Scientist: How does a small protein grip a patch of exposed leucines, isoleucines and valine while also satisfying the polar groups around it? That is the problem on this HPr domain-containing protein from Salipaludibacillus neizhouensis, and the binder is a 70-residue helical miniprotein.

The target is: MEVESMPHKSVFYLQEAFNSQKIIEFVTMTSKFSSDVYIQVGNNSYNSKAILGVVNLILTLKKGEKFTVSVNGEDAEYAEVEIKEFFAGLKSPHSTNKVLFKSR

The starting binder is: SEEEMERTLERLHRLMLDEADYIARETARALRRNGVSDRRTRRIARRVRGDLYDLAAELVRRMRERLEAQ

This is the structural model for those sequences.
């Protein structure tokens, strides 16, 4: 049994401001997906593959503000994982072993 | 570092200008498909690119100000 890919919506809260490098990394990542990736803040929707819109979005968002990411397309499940990892900061400079063993 | 921040900000600016150029070209292509004269098409496309260049410059200034305030 195969479940057809449905639009995926994930809610995030901005925890810290993006610097220029993170903006570039984000758009570079989303540009590689075949899926459409849109970010919704209130009544506004931003194409995550368009650098001008993403910069404007990041300058508009405040710490703690909610935004929704919608993913729709053939690679939506893969894209959703990558996006969640990006916002969760799982690409920390710490190795996986160091992060896991810092639990004291 | 401050130099690394400026380098990435310059790269971000360049990417925004590249997108502005792309949008202007696509606008011109659409206008020609819809029968708009070459003269009017070029005028409109130049205006679109110029406005997006101005936007990119403003966004870079705001981004720099935000990063320096941190």
């Amino acid at each position: 049994m195969e479940v057809e890919s449905m639009p995926h919506k994930s809610v995030f809260y901005l925890q810290e401001a993006f610097n220029s490098q993170k903006i570039i990394e984000f758009v570079t990542m989303t540009s590689k997906f075949s899926s459409d990736v849109y970010i919704q803040v209130g009544n506004n929707s931003y194409n995550s593959k368009a650098i001008l819109g993403v910069v404007n979005l990041i300058l508009t968002l405040k710490k703690g503000e909610k935004f929704t990411v919608s993913v729709n397309g053939e690679d939506a499940e893969y894209a959703e994982v990558e996006i969640k990892e990006f916002f969760a900061g799982l690409k920390s400079p710490h190795s996986t072993n160091k992060v896991l063993f810092k639990s004291r | 570092s401050e130099e690394e921040m400026e380098r990435t900000l310059e790269r971000l600016h360049r990417l925004m200008l590249d997108e502005a150029d792309y949008i202007a070209r696509e606008t011109a292509r659409a206008l020609r498909r819809n029968g708009v004269s070459d003269r009017r098409t070029r005028r409109i496309a130049r205006r679109v690119r110029g406005d997006l260049y101005d936007l990119a410059a403003e966004l870079v200034r705001r981004m720099r100000e935000r990063l320096e305030a941190q």

Colleague: Nothing here has been made or tested, so every structure and binding effect is a prediction.

Scientist: The first mutant combines L12I and R62L. Binder L12, in helix 1, rests against target S20, I24, I51 and V55, and R62, in helix 2, against target L59. Does it bind more or less avidly?

Colleague: Far less avidly, the prediction says, with no reliable bound arrangement. Isoleucine branches close to the backbone and may fit leucine's niche poorly, but either swap could be responsible.

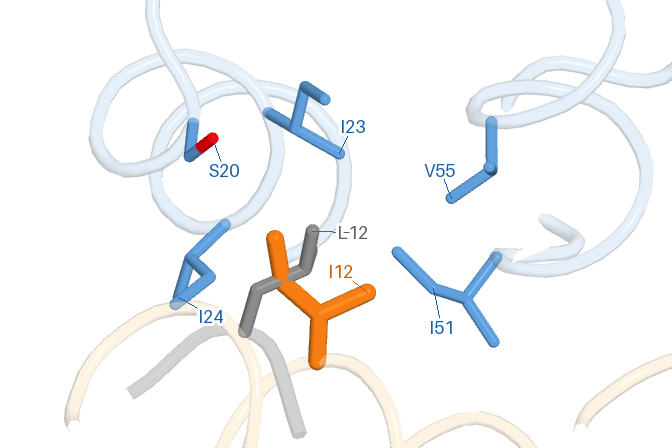
L12I beside target S20, I23, I24, I51 and V55, with the old side chain gray, the new one orange and target residues blue. These views use one predicted model apiece and draw its polar contacts as dashes; the description keeps to bonds found in a majority of the models.

Scientist: Binder E19 lies against target A50, I51 and L52 and hydrogen-bonds to the backbone of I51 and L52. Would E19D help or hurt?

Colleague: Hurt badly, as modelled, leaving the placement uncertain. Those target residues begin a helix, where free backbone NH groups welcome a carboxylate. Aspartate keeps the charge but is a carbon shorter, so it probably reaches them less comfortably.

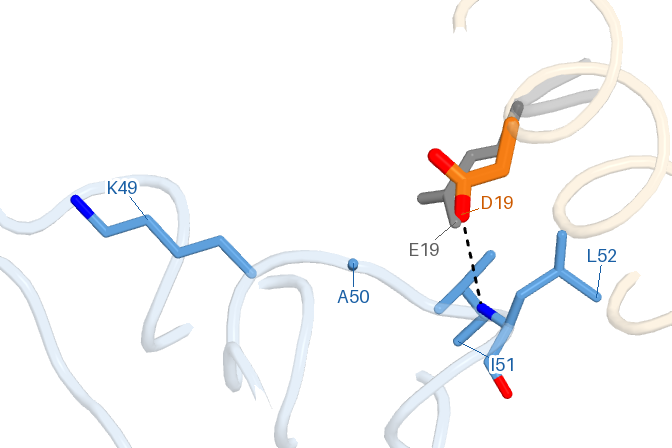
E19D near target K49, A50, I51 and L52.

Scientist: Now L12I comes with M63P. Binder L12 occupies that largely hydrophobic niche, and M63 touches target I23 and L59. Is this a weaker binder?

Colleague: Yes, much weaker by prediction, and no dependable complex emerges. Proline lacks the backbone NH that a helix needs and may distort helix 2, though L12I could also contribute.

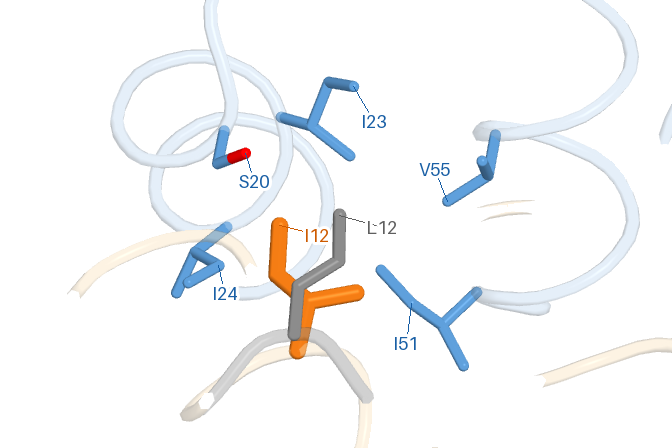
L12I overlaid on the earlier pose, among target S20, I23, I24, I51 and V55.

Scientist: Binder T8 sits against target S20 and Q21. After T8S, is binding more or less avid?

Colleague: More avid, the model suggests. S8 hydrogen-bonds to target Q21, perhaps because losing the methyl group lets the hydroxyl turn toward it. This mutant becomes the working design.

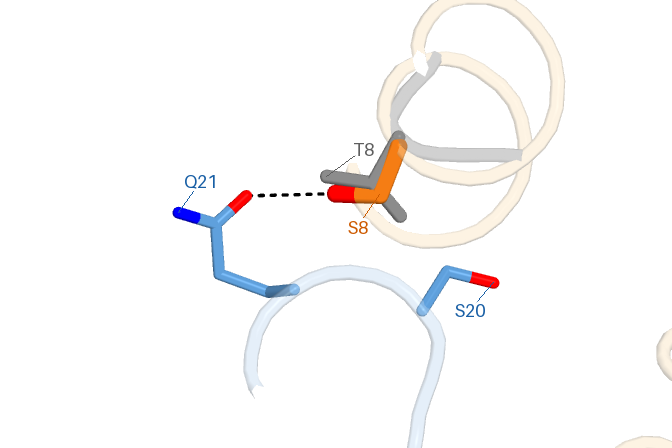
T8S beside target S20 and Q21.

Scientist: Would E19T, replacing the binder glutamate that bonds to the target backbone at I51 and L52, help or hurt?

Colleague: It is expected to hurt greatly, and the binder finds no convincing position. Threonine can hydrogen-bond, but it is short and uncharged, and likely a poor cap for that helix end.

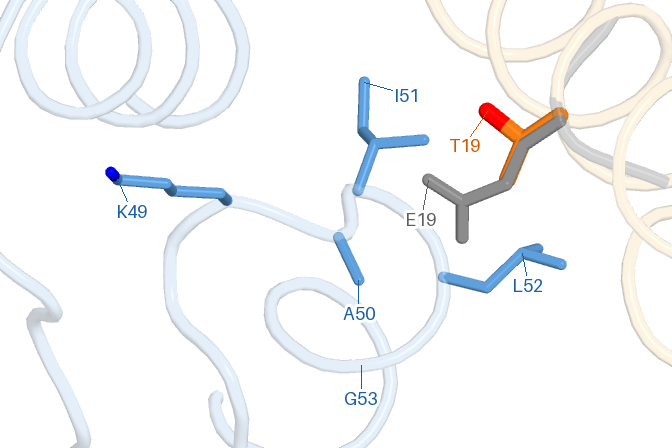
E19T near target K49 through G53.

Scientist: Take E19H with L59Y. Binder E19 holds that backbone, while binder L59 meets target V55, N56 and the target's own L59. Do these swaps weaken binding?

Colleague: Yes, sharply in the prediction, with no trustworthy docking. Histidine lacks the negative charge and tyrosine may crowd the hydrophobic contact, but their effects can't be separated.

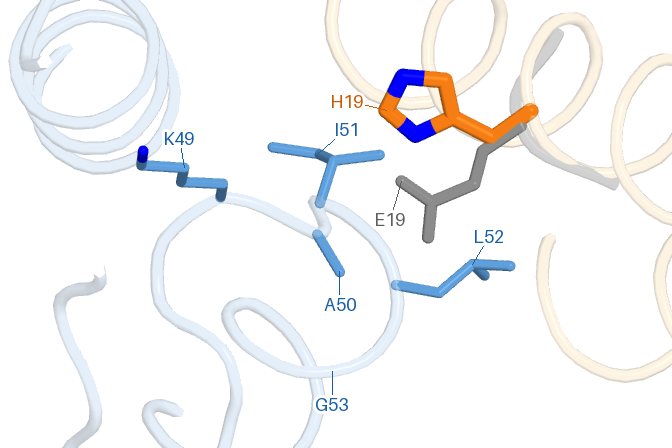
E19H overlaid on the earlier pose, near target K49 through G53.

Scientist: What about M16L with E19M? Binder M16 lies across target I51, L52 and V55, next to E19's backbone bonds. More avid or less?

Colleague: Far less, as computed, and the bound geometry is unresolved. Methionine has length but no carboxylate to offer the backbone. That may suffice as an explanation, so M16L can't be judged.

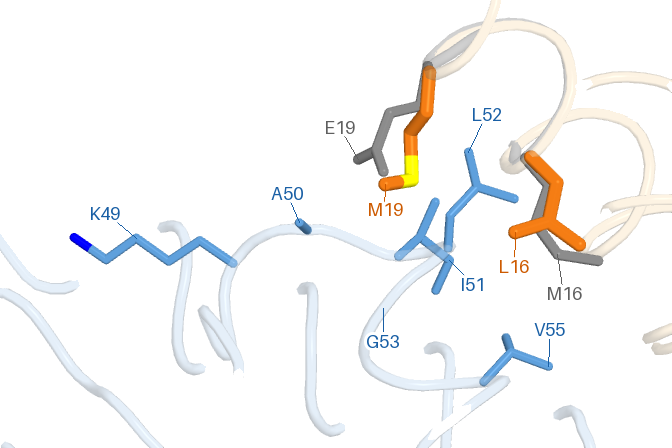
E19M and M16L overlaid on the earlier pose, near target K49 through G53 and V55.

Scientist: Another mutant pairs E19I with R66K. Binder E19 bonds to target I51 and L52, and R66 starts out touching target L59 and bonding to the backbone of I58 and L59. Help or hurt?

Colleague: Hurt severely, by prediction, with no clear binding mode. Isoleucine's side chain cannot hydrogen-bond, and lysine has fewer donors than arginine, so both ends of the interface may suffer.

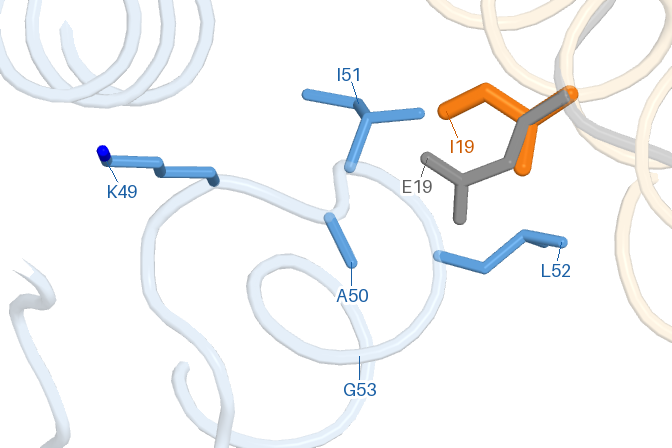
E19I overlaid on the earlier pose, near target K49 through G53.

Scientist: Binder A56 only grazes target L52, and R62 leans on target L59. Do A56F and R62K make a weaker binder?

Colleague: Yes, a much weaker one in the model, which cannot place it reliably. Phenylalanine may be too large for alanine's space, or lysine may substitute poorly for arginine.

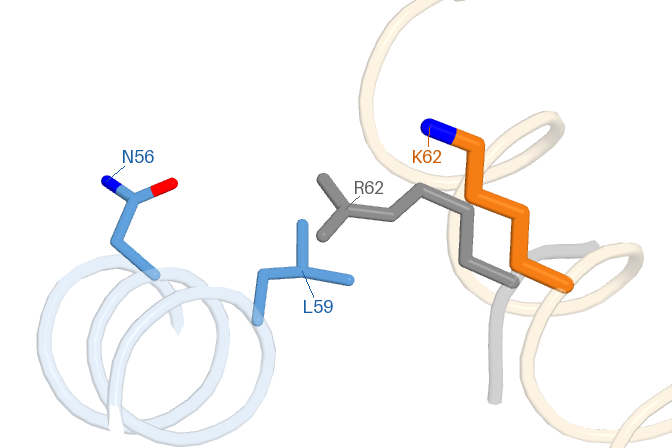
R62K beside target N56 and L59.

Scientist: Binder L52 just brushes the target's L52, and R62 contacts target L59. After L52I and R62L, is binding more or less avid?

Colleague: Much less avid, it is predicted. Binder I52 now sits against target L52 and L62 still meets target L59, while binder L59 loses touch with target N56. Those small changes don't explain so large a drop.

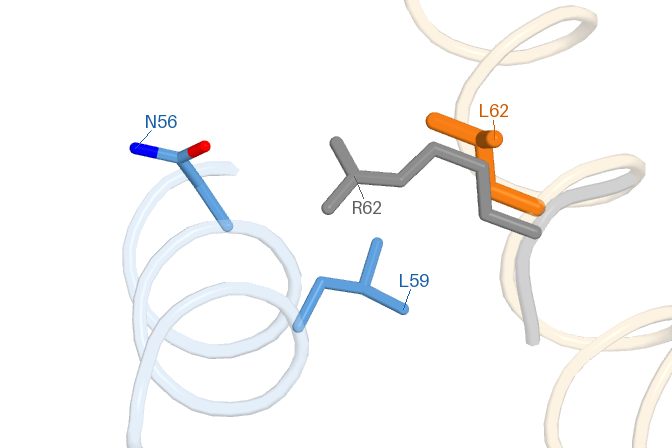
R62L beside target N56 and L59.

Scientist: In helix 1, binder L9 hardly reaches target S20, and R11 rests on target I24. Would L9H with R11E help or hurt?

Colleague: Help, according to the prediction. H9 hydrogen-bonds to target S20, E11 keeps the I24 contact, and binder M63 gains contact with target N19, I23 and V55. Giving the serine a polar partner plausibly matters, though the charge reversal could too. Both swaps join the working design.

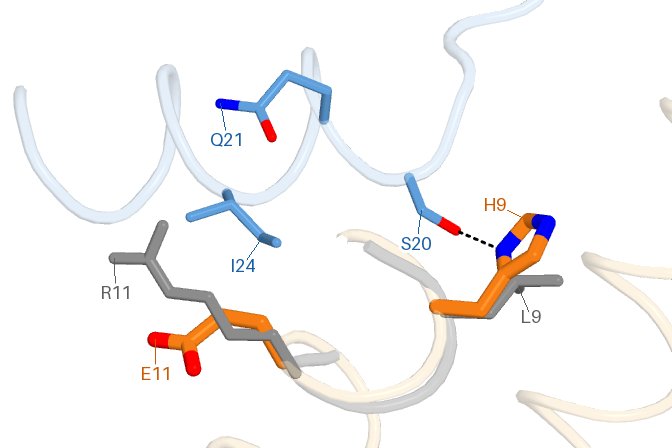
R11E and L9H near target S20, Q21 and I24.

Scientist: Consider E19D with R66A. Binder E19 bonds to the backbone of target I51 and L52, and R66 now to that of target I58 and L61. Is binding weaker?

Colleague: Yes, far weaker as modelled. D19 keeps the backbone bonds here but loses contact with target A50, and A66 merely skims target L59. Losing arginine's bonds probably costs something, and since E19D also fared badly alone, aspartate may make its bonds only with strain.

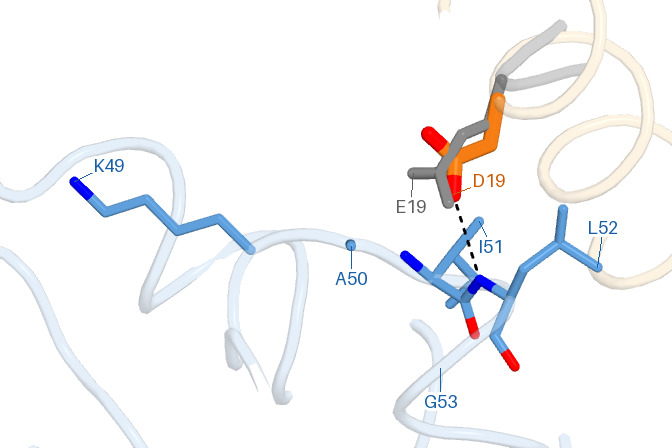
E19D near target K49 through G53.

Scientist: Binder L12 nestles among target S20, I24, I51 and V55, while binder L52 is at the fringe of target L52. With L12H and L52Q, more avid or less?

Colleague: Far less in the prediction, without a credible complex. Both swaps replace leucine with something polar. Burying histidine among hydrophobic side chains is likely costly, though L52Q may share the blame.

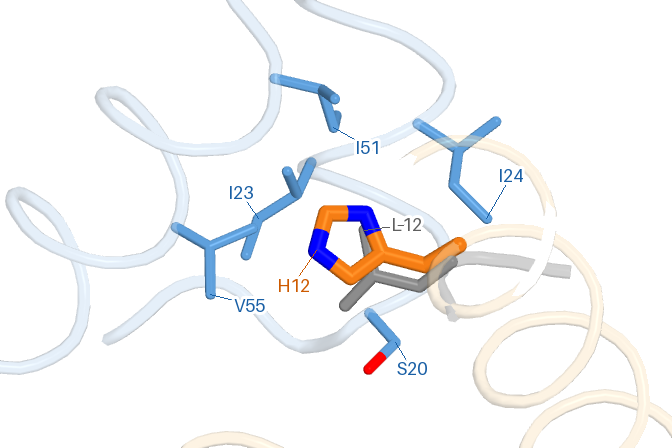
L12H overlaid on the earlier pose, among target S20, I23, I24, I51 and V55.

Scientist: In helix 2, binder L55 scarcely meets target L52, and L67 lies against target N19. Would L55Y and L67E help or hurt?

Colleague: They are predicted to help. Y55 rests against target N56 and hydrogen-bonds to it. E67 keeps the N19 contact and bonds to target S20, including its backbone. Polar groups seem to suit these polar edges better than leucines, although neither swap is isolated. The working design takes both.

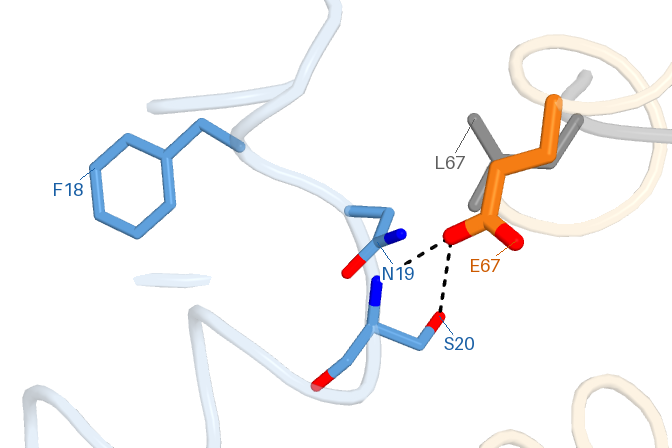
L67E beside target F18, N19 and S20.

Scientist: Binder L59 sits against target V55, N56 and L59. Does L59K make it a weaker binder?

Colleague: Yes, drastically in the model, and its position becomes uncertain. Lysine probably brings an unpartnered charge into a mostly hydrophobic contact. Since this swap comes alone, it shows that the position matters.

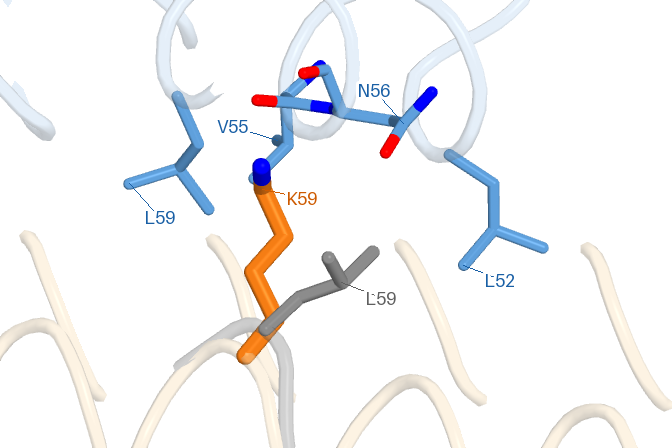
L59K overlaid on the earlier pose, near target L52, V55, N56 and L59.

Scientist: Next, E19I comes with I23F. Binder E19 caps the target helix at I51 and L52, and binder I23 lightly brushes target L52. More or less avid?

Colleague: Much less, as computed. I19 touches only target I51 and the backbone bonds vanish, while F23 makes no lasting contact. Binder Y55 gains contact with target L52, which apparently can't compensate.

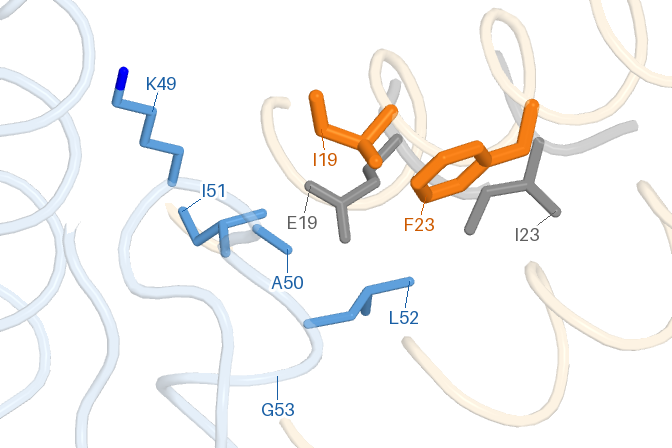
E19I and I23F near target K49 through G53.

Scientist: Binder A20 is barely within reach of target L52, and Q70, at the binder's tail, touches target E16. Would A20E with Q70L help or hurt?

Colleague: Hurt considerably, the prediction says. Both new residues keep roughly the old contacts, and binder L12 loses target S20. A charge near target L52 or a leucine beside target E16 could be unfavorable, but the contacts leave the cause unclear.

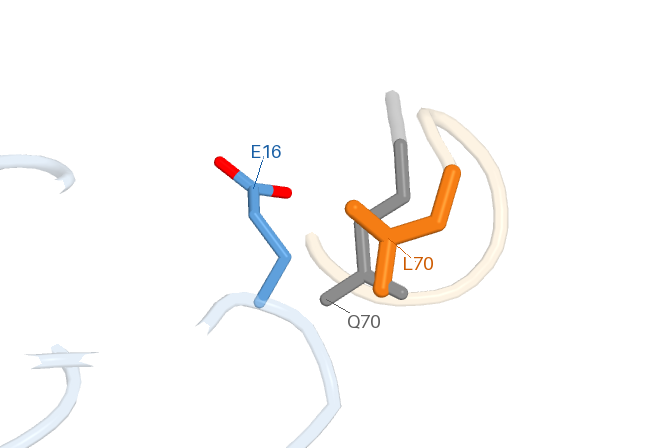
Q70L beside target E16.

Scientist: Binder Y55 bonds to target N56, and R66 now bonds to the backbone of target F18 while touching target L59. Do Y55V and R66K weaken binding?

Colleague: No, predicted binding is about unchanged. V55 only grazes target L52, and K66 target I58 and L59. Binder L12 also loses target S20, and M63 loses target N19. The lost hydrogen bonds may be dispensable, perhaps because water can replace them at the edge. The working design keeps Y55 and R66.

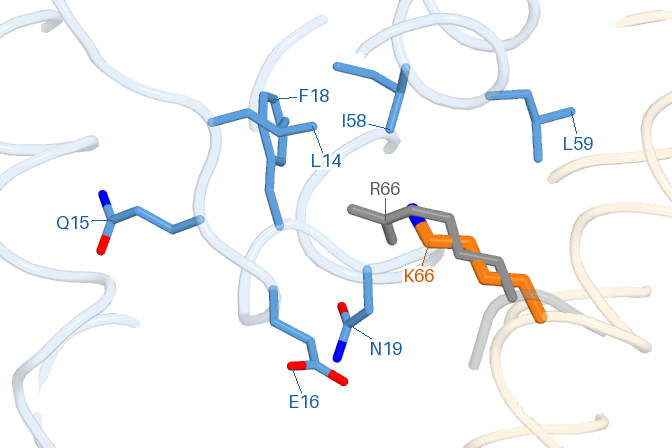
R66K near target L14, Q15, E16, F18, N19, I58 and L59.

Scientist: And E19L, at the binder glutamate that touches target A50 and bonds to I51 and L52? More avid or less?

Colleague: Far less, by prediction, with no settled way of binding. Leucine might seem to suit those hydrophobic neighbors, but it would presumably cover their backbone NH groups without satisfying them.

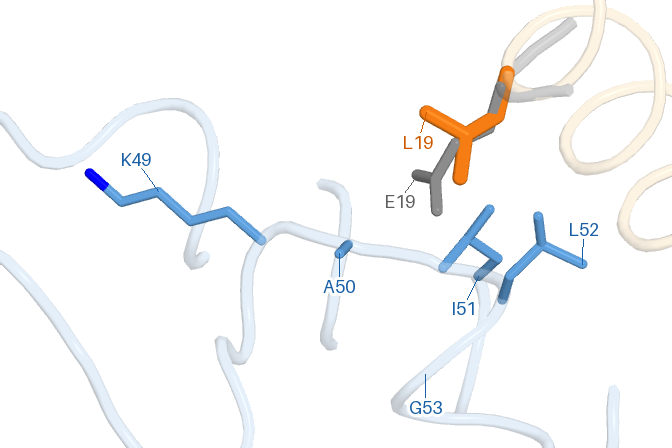
E19L overlaid on the earlier pose, near target K49 through G53.

Scientist: Which design comes out best overall?

Colleague: The one carrying T8S, L9H, R11E, L55Y and L67E. It is predicted to bind far better than the start, with a confidently modelled interface.

Its sequence is: SEEEMERSHEELHRLMLDEADYIARETARALRRNGVSDRRTRRIARRVRGDLYDYAAELVRRMREREEAQ

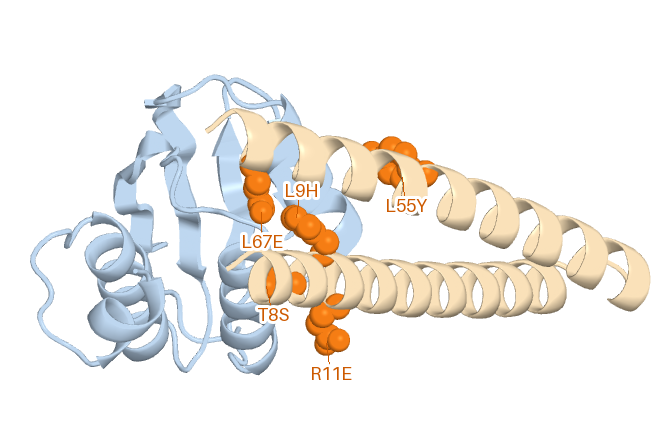
The final complex, with the target pale blue, the binder pale orange and side chains that differ from the start as orange spheres.

Scientist: So what does this target want from a binder?

Colleague: The predictions favor a hydrophobic center, a capped helix end and a polar rim. The clearest preference is glutamate at binder position 19, facing the backbone of target I51 and L52. Aspartate, threonine and leucine each fare badly there as single swaps.

In the center, binder L12, L15, M16, L59 and M63 cover target I23, I24, I51, L52, V55 and L59. The predictions argue against lysine at binder position 59 and, less directly since the swaps came in pairs, against reshaping L12, replacing R62 or putting proline in helix 2.

At the rim, they favor serine at binder position 8 for target Q21, and designs with binder H9 and E67 bonding to target S20, though those arrived alongside other swaps. Binder Y55 and R66 look more negotiable. Above all, the predictions favor keeping the central side chains hydrophobic and giving the target's exposed backbone a carboxylate that comfortably reaches it.